# A nanobody against a RelE/ParE family toxin

The starting design is a 125-residue nanobody modelled against a type II toxin-antitoxin system RelE/ParE family toxin from a Chloroflexia bacterium. Every structure here is predicted, and every statement about binding is inferred from those predictions, with nothing measured.

Target sequence: MSARRIAVELSGAALRDVDGILLHTRRTWGKGQQTVYRAVIYQMLEMLSQHPLAGGPRDDLFPGCRGMQIEQHVIYYYQPNDTTIVVRRILHSRQDASAAVQDPGR

Starting nanobody: QVQLVESGGGSVQAGGSLRLSCAASGSISSIYTMGWFRQAPGKEREGVAALNTRRGTTYYADSVKGRFTVSLDNAKNTVYLQMNSLKPEDTALYYCAAMVRNTTVPPPPEAVDYWGQGTQVTVSA

This is the structural model for those sequences.
């Protein structure tokens, strides 16, 4: 049985969060820093695929939620199963997570 | 609890040079990043240059790279911005900024913990 990394999937909202973060970085500092921060974000997503419990528990937001600090942002994620991480949001660390990260609802 | 005081702004002809200074006082041991932002009328505040006070790493906006240099005098707790080859597009109010969070990337404005009052730089054609 080969060692398998856990798949990391970004929700539609999380994809839009990444796009917004990178656009803001480009406007503030330019394309060079946008490229650097893109790499930083994706390196941390890779790290989560290897260490899904690296983020701290945030069950206060919804059951099973975890948060991982990355520079000025927090990755909010959960595992729906043993082989998958779903990233719900990537928000600035000063944003109110309870307003932005809601129970997925079914 | 941190106070930042800028100086060195003024008017200069295109192609000229200016040096801005920002002296930090108060609880400065907590500062990990110092740097400069600027804002022209009707535009959003943008990053110019920043320096990590522990690692000495410097960061520059694309628009100023090669022309501006940020540096730190630890003995005086003063960050400098040397601005060479100035262009009319560099005309703006320049703000000193400080951040207490240790990061490996330069901050967006929302991450800045302390701002100076700003010093005007005007570059004539």
């Amino acid at each position: 049985m080969s060692a398998r990394r856990i798949a990391v999937e970004l929700s539609g909202a999380a994809l839009r969060d990444v796009d917004g973060i990178l656009l803001h970085t480009r406007r503030t500092w330019g394309k060079g820093q946008q490229t650097v921060y893109r790499a930083v974000i994706y390196q941390m997503l890779e790290m989560l695929s290897q260490h899904p419990l690296a983020g701290g528990p945030r069950d206060d937001l919804f059951p099973g939620c975890r948060g991982m600090q990355i520079e000025q942002h927090v990755i909010y994620y959960y595992q729906p199963n043993d082989t998958t991480i779903v990233v719900r949001r990537i928000l600035h660390s000063r944003q109110d997570a309870s307003a932005a990260v809601q129970d997925p609802g079914r | 609890q941190v106070q930042l005081v800028e100086s060195g702004g003024g008017s200069v002809q295109a192609g000229g040079s200016l040096r801005l200074s920002c002296a930090a006082s108060g609880s400065i041991s907590s500062i990990y990043t110092m740097g400069w932002f600027r804002q022209a009328p009707g535009k959003e505040r943008e990053g110019v240059a920043a320096l990590n006070t522990r690692r000495g790493t410097t960061y520059y906006a694309d628009s100023v790279k090669g022309r501006f240099t940020v540096s730190l005098d630890n003995a005086k707790n003063t960050v400098y911005l040397q601005m060479n080859s100035l262009k009319p597009e560099d005309t703006a109010l320049y703000y000193c900024a400080a951040m207490v969070r240790n990061t490996t990337v330069p901050p967006p404005p929302e991450a800045v913990d302390y701002w100076g009052q700003g010093t005007q730089v005007t570059v004539s054609a």

Numbering runs sequentially along each chain, without an antibody scheme. The nanobody's framework residues Phe37, Gly47, Ala61 and Asp62 meet the target's helical stretch around Thr28 and Trp29. Its CDR3 loop touches the same stretch and extends to the target's Glu71, Gln72, His92 and Arg94. Each step alters the parent, meaning the best design so far, and is compared with it.

## Around the target's Trp29

Does A50F, in CDR2, weaken or strengthen binding? It is predicted to weaken it, and the parent stays. The binder's Ala50 only grazes the target's Trp29. A phenyl ring might seem a natural partner for tryptophan, but this variant has no reliable pose, so there are no new contacts to read.

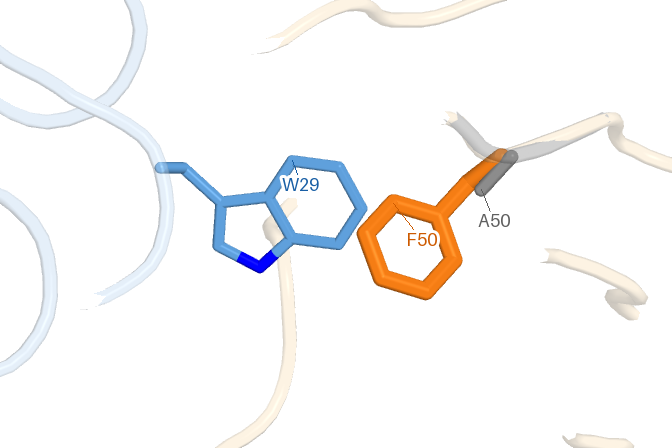
A50F overlaid on the parent's pose near Trp29, with the old side chain gray, the new one orange and target residues blue. Each close-up shows one of several predicted models, with close polar atoms joined by dashes; only those that persist from model to model count as bonds in the text.

What is the net effect of P107A/D113L in CDR3? A predicted loss, so neither is kept. In the parent, Pro107 hydrogen-bonds through its backbone to the target's Trp29, and Asp113 forms a salt bridge with the target's Arg94. Alanine loosens the backbone and leucine removes the charge. Either could explain why the variant cannot be placed with confidence.

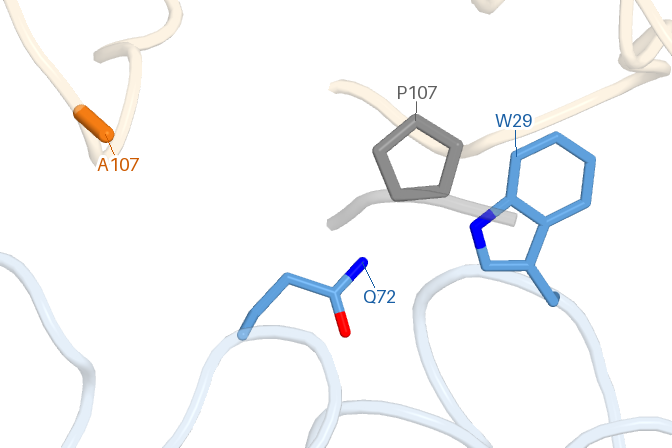
P107A overlaid on the parent's pose, with the target's Trp29 and Gln72.

How does the neighbouring substitution P106I affect the bound state? The model destabilises it, and the parent stands. Pro106 rests against the target's Trp29 and Gln33. Isoleucine is also nonpolar, but no dependable pose emerges; perhaps its branched shape fits this stretch of loop poorly.

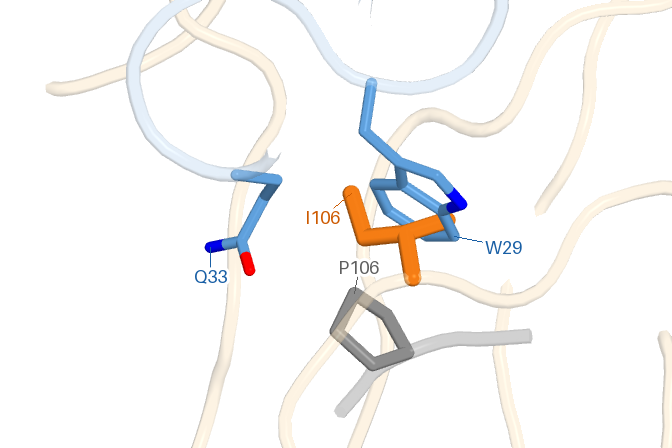
P106I overlaid on the parent's pose beside the target's Trp29 and Gln33.

## CDR3 between the helix and the strands

Does A111S weaken or strengthen binding? It strengthens predicted binding greatly, and this variant becomes the parent. Ala111 simply lies against the target's Gln72. Serine hydrogen-bonds to the target's His92, while its backbone bonds to Arg94. A small hydroxyl probably suits this polar patch because it adds a bonding group with little bulk.

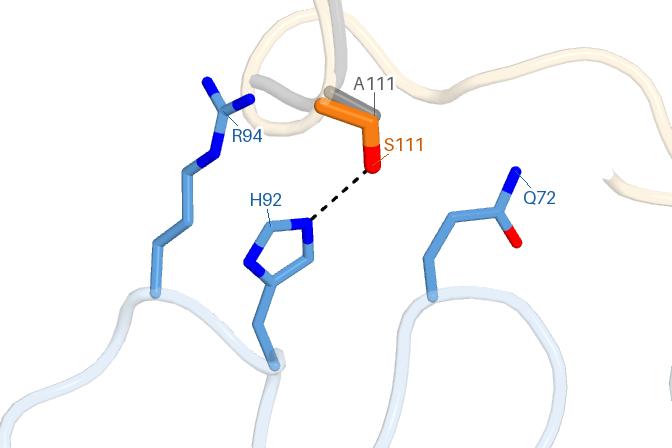
A111S with the target's Gln72, His92 and Arg94.

What is the net effect of R101N/P106M, both in CDR3? A computed loss, so the parent is unchanged. Arg101 hydrogen-bonds to the target's Ser93 but sits near the like-charged Arg94. Asparagine gives up both the bond and the repulsion, making no lasting contact. Met106 touches Trp29 and Gln33, just as proline does.

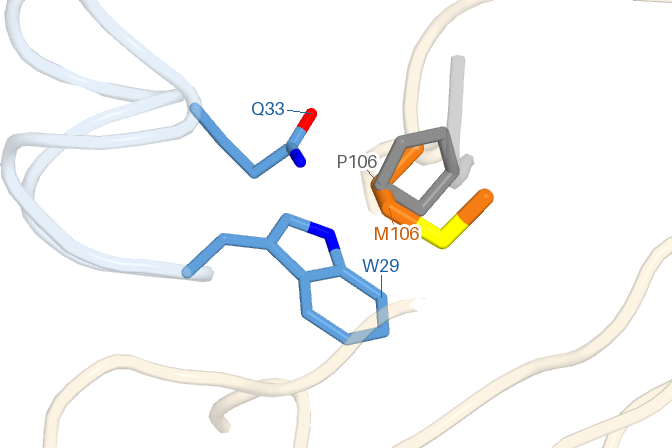
P106M beside the target's Trp29 and Gln33.

How does P106M alone affect the bound state? It is predicted to destabilise it, and is not kept. Methionine retains the packing on Trp29 and Gln33 and adds a backbone hydrogen bond to Gln33, but the binder's Thr103 loses contact with the target's Glu71. In this parent, methionine may not gain enough to pay for losing proline's rigidity.

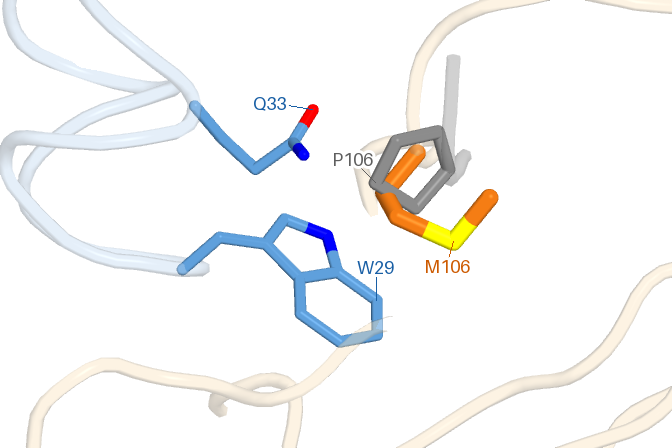
The single substitution P106M with the target's Trp29 and Gln33.

Does E110P weaken or strengthen binding? It weakens it sharply in the model, and the parent holds. Glu110 hydrogen-bonds to the target's His24, lies against His24 and His92, and bonds through its backbone to Arg94. Proline has neither a carboxylate nor a backbone NH, which may be why the pose becomes uncertain.

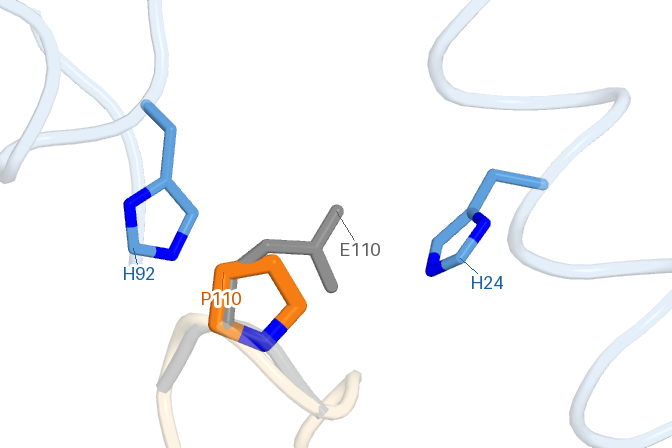
E110P near the target's His24 and His92.

What is the net effect of R101N/P108F? A predicted gain, and both substitutions pass into the new parent. Asn101 again sheds arginine's interactions with Ser93 and Arg94. Where Pro108 touches only the target's Gln72, phenylalanine reaches His24, Thr25, Tyr37 and His73 as well, and its backbone hydrogen-bonds to Gln72. The binder's Ser111 also gains a bond to Gln72. A ring filling this largely aromatic pocket is an appealing explanation, but neither substitution is tested alone.

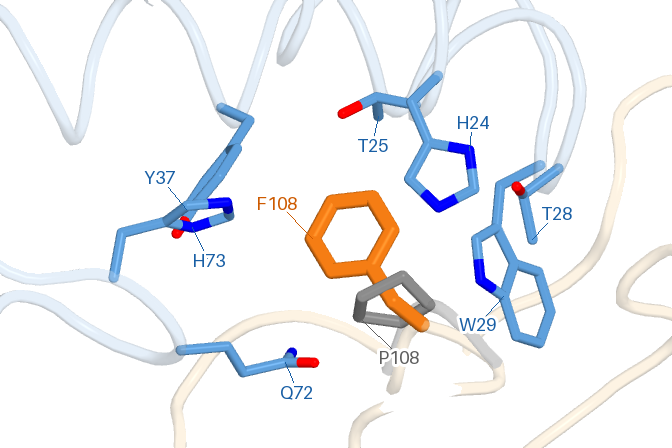
P108F among the target's His24, Thr25, Tyr37, Gln72 and His73.

## Backbone contacts at Glu71 and Trp29

How does T104I/P107R affect the bound state? It is strongly destabilised in the prediction, and both are dropped. The binder's Thr104 hydrogen-bonds to the target's Glu71 through side chain and backbone, while Pro107 bonds to Trp29. The variant removes a hydroxyl and swaps a compact ring for a long, charged chain. Its pose is unreliable, and this pair cannot tell us which change matters.

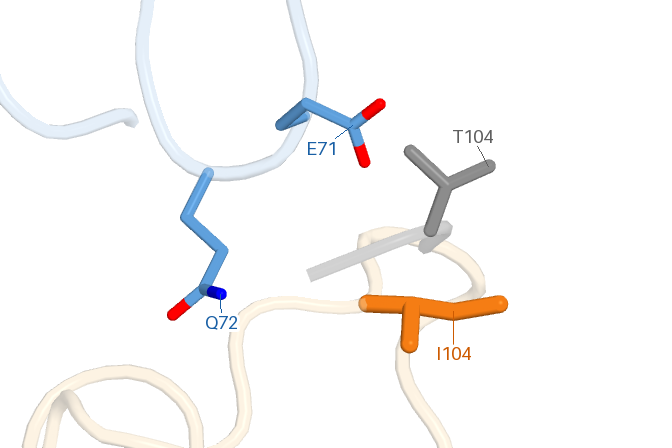
T104I overlaid on the parent's pose near the target's Glu71 and Gln72.

Does P107L alone weaken or strengthen binding? Predicted binding is much weaker, so proline stays. Even with a nonpolar replacement, no credible pose appears. Proline probably holds the backbone in the shape needed to bond to Trp29, a reading that also fits the variants carrying alanine or arginine here.

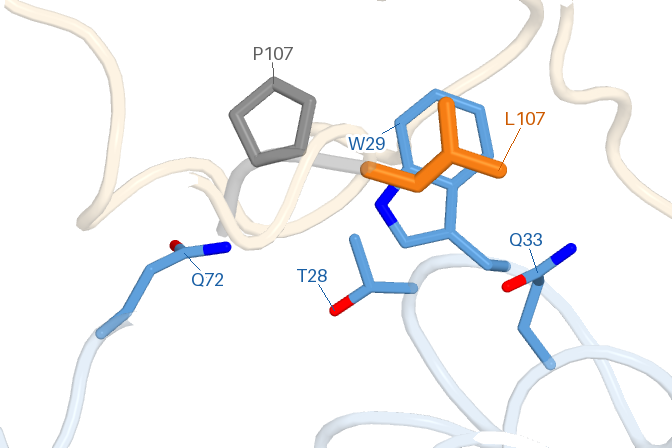
P107L overlaid on the parent's pose among the target's Thr28, Trp29, Gln33 and Gln72.

What is the net effect of T104A? Essentially none is predicted, and the parent keeps threonine. Alanine loses the side-chain hydrogen bond to Glu71 but preserves the backbone one. The hydroxyl therefore seems dispensable: a bond visible in a model need not contribute much.

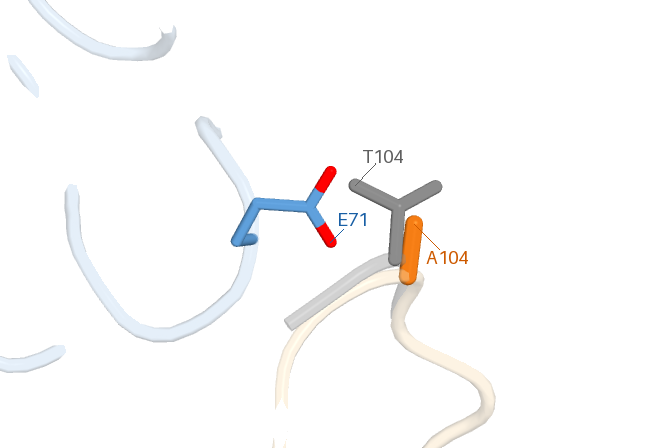
T104A beside the target's Glu71.

## Near the target's histidines and Arg94

How does V112W affect the bound state? The model destabilises it severely, and valine remains. Both side chains merely brush the target's Arg94. Elsewhere, the binder's Pro106 loses a backbone bond to Gln72, and Phe108 loses its packing on that residue. Phe108 now touches the target's Ile21 and Thr103 bonds to Glu71. The bulky ring may disturb the loop, though these exchanges do not fully explain so large a loss.

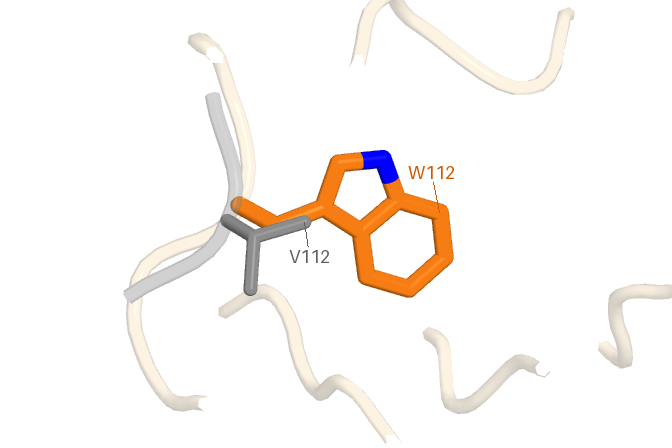
V112W, with no target residue close enough to be drawn.

Does E110D/S111A weaken or strengthen binding? It is computed to weaken it greatly, and neither is retained. The shorter Asp110 bonds to His92 but no longer reaches His24. Ala111 gives up serine's hydrogen bonds to Gln72 and His92. Both positions keep their backbone bonds to Arg94. The earlier A111S result suggests that losing serine contributes, but aspartate's share is unknown.

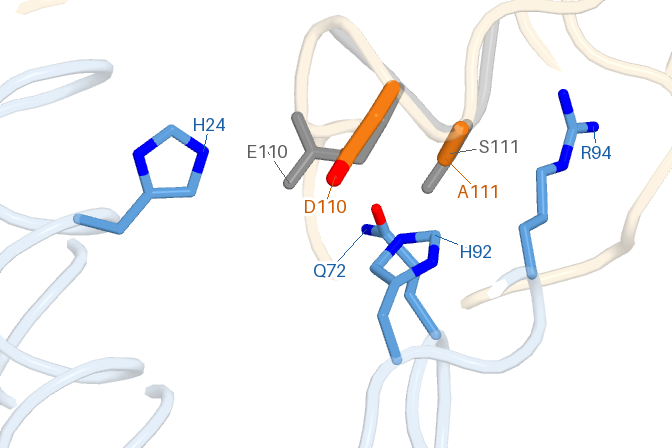
E110D/S111A with the target's His24, Gln72, His92 and Arg94.

What is the net effect of F108W? Predicted binding is about level, so phenylalanine stays. Tryptophan keeps the packing on His24 and His73 and the backbone bond to Gln72. It trades packing on Thr25, Tyr37 and Gln72 for contact with Ile21 and His92 and a hydrogen bond to Thr25. The pocket appears to accept either aromatic ring.

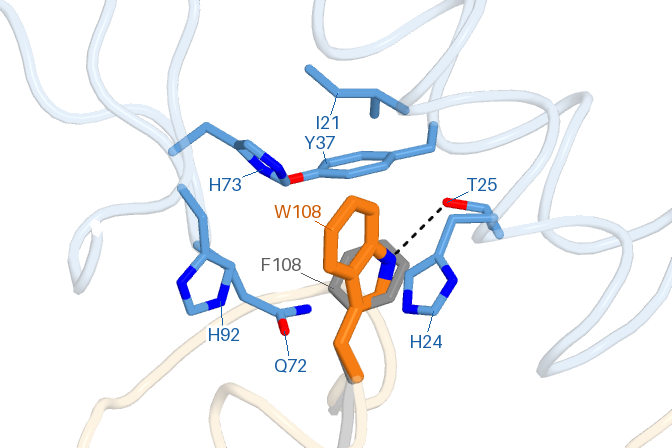
F108W among the target's Ile21, His24, Thr25, Tyr37, Gln72, His73 and His92.

## Along the target's helical face

How does A50F affect the bound state of the current parent? It is predicted to destabilise it, and alanine remains. This time the ring does settle against Trp29, which alanine hardly reaches. However, the binder's Thr103 loses Glu71 and its Pro109 loses the target's Thr28. Extra bulk in CDR2 may displace CDR3, which would fit both attempts.

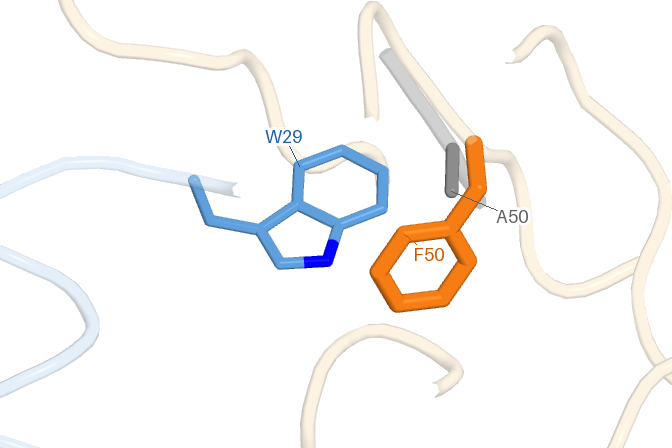
A50F against the target's Trp29.

Does E110T weaken or strengthen binding? The prediction is weaker, so glutamate is retained. Threonine hydrogen-bonds to His92 and keeps the backbone bond to Arg94, but His24 is out of reach, and Phe108 stops packing on Gln72. Taken with proline and aspartate, this suggests that glutamate's length matters for spanning the histidines.

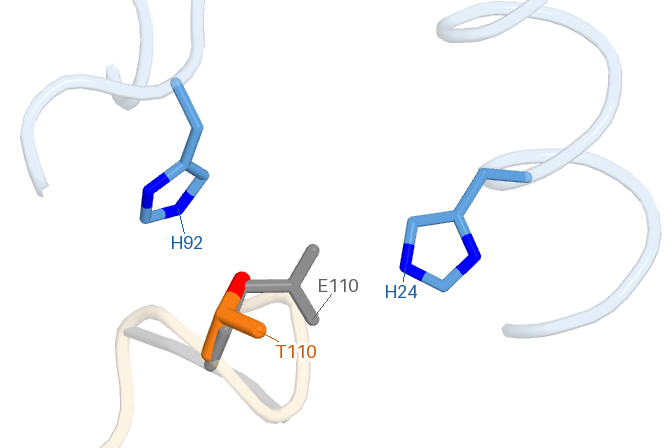
E110T near the target's His24 and His92.

What is the net effect of P106M now that the parent carries Asn101 and Phe108? A predicted gain, and methionine is carried forward. It keeps proline's packing on Trp29 and Gln33 and its backbone bond to Gln72, while extending to Thr25 and Tyr37. The framework's Glu46 gains contact with Thr28, although Thr103 loses its packing on Glu71 and Glu110 its backbone bond to Arg94. Methionine fared worse earlier, with or without Asn101, so Phe108 probably sets the loop where this flexible side chain can reach more surface.

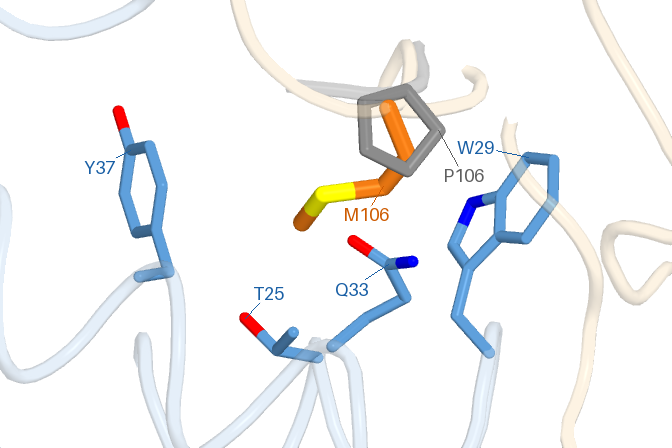
P106M with the target's Thr25, Trp29, Gln33 and Tyr37.

How does P109R affect the bound state? It is roughly unaltered in the model, and the parent keeps proline. Pro109 rests on Thr28, whereas arginine gives up that contact and lies near the target's like-charged Arg27. The framework's Glu44 gains packing on Arg27, which may offset the cost.

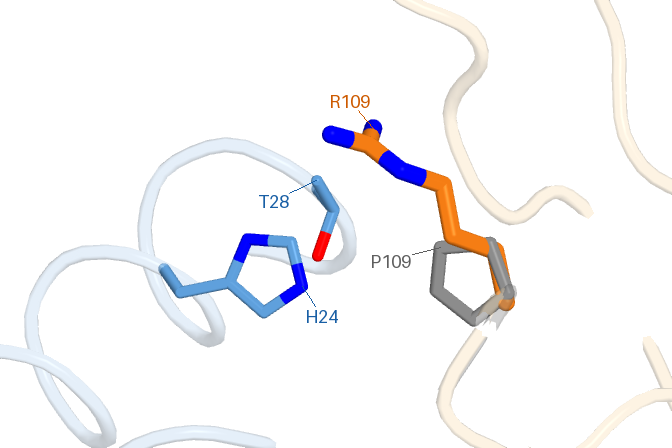
P109R near the target's His24 and Thr28.

## The whole interface

The best design carries R101N/P106M/P108F/A111S. Its interface is confidently modelled, and its predicted binding is far better than that of the start.

Final nanobody: QVQLVESGGGSVQAGGSLRLSCAASGSISSIYTMGWFRQAPGKEREGVAALNTRRGTTYYADSVKGRFTVSLDNAKNTVYLQMNSLKPEDTALYYCAAMVNNTTVMPFPESVDYWGQGTQVTVSA

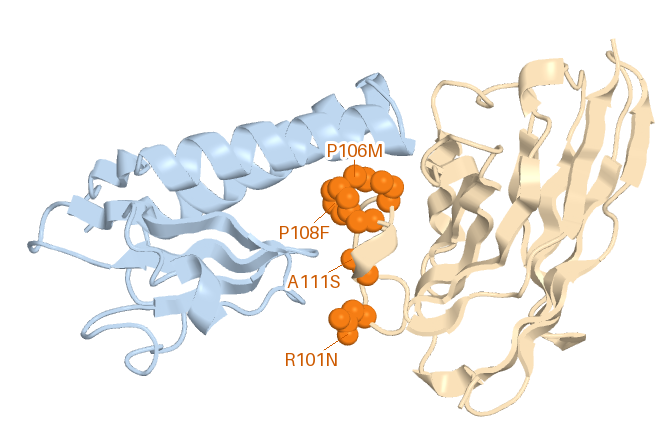
The final complex, with the target pale blue, the binder pale orange and the side chains that differ from the start as orange spheres.

What does this target want from a binder? The predictions favor a framework seated on its Thr28 and Trp29, with CDR3 spanning the helical face and the polar patch of Gln72, His92 and Arg94. In the binder, they favor proline at 107 to shape the loop, an aromatic ring at 108 beside the target's His24 and His73, and methionine at 106 once Phe108 is present. Position 110 does best with glutamate's reach to His24, and 111 with serine's small hydroxyl. Asp113 keeps its salt bridge to Arg94, though it is never changed alone. Position 104 tolerates alanine, and 109 tolerates arginine.

The predictions disfavor bulky rings at 50 and 112, shorter side chains at 110, and replacing Pro107. They also show that a substitution's value can depend on its neighbours, so one that fares poorly may deserve another try after the loop around it changes.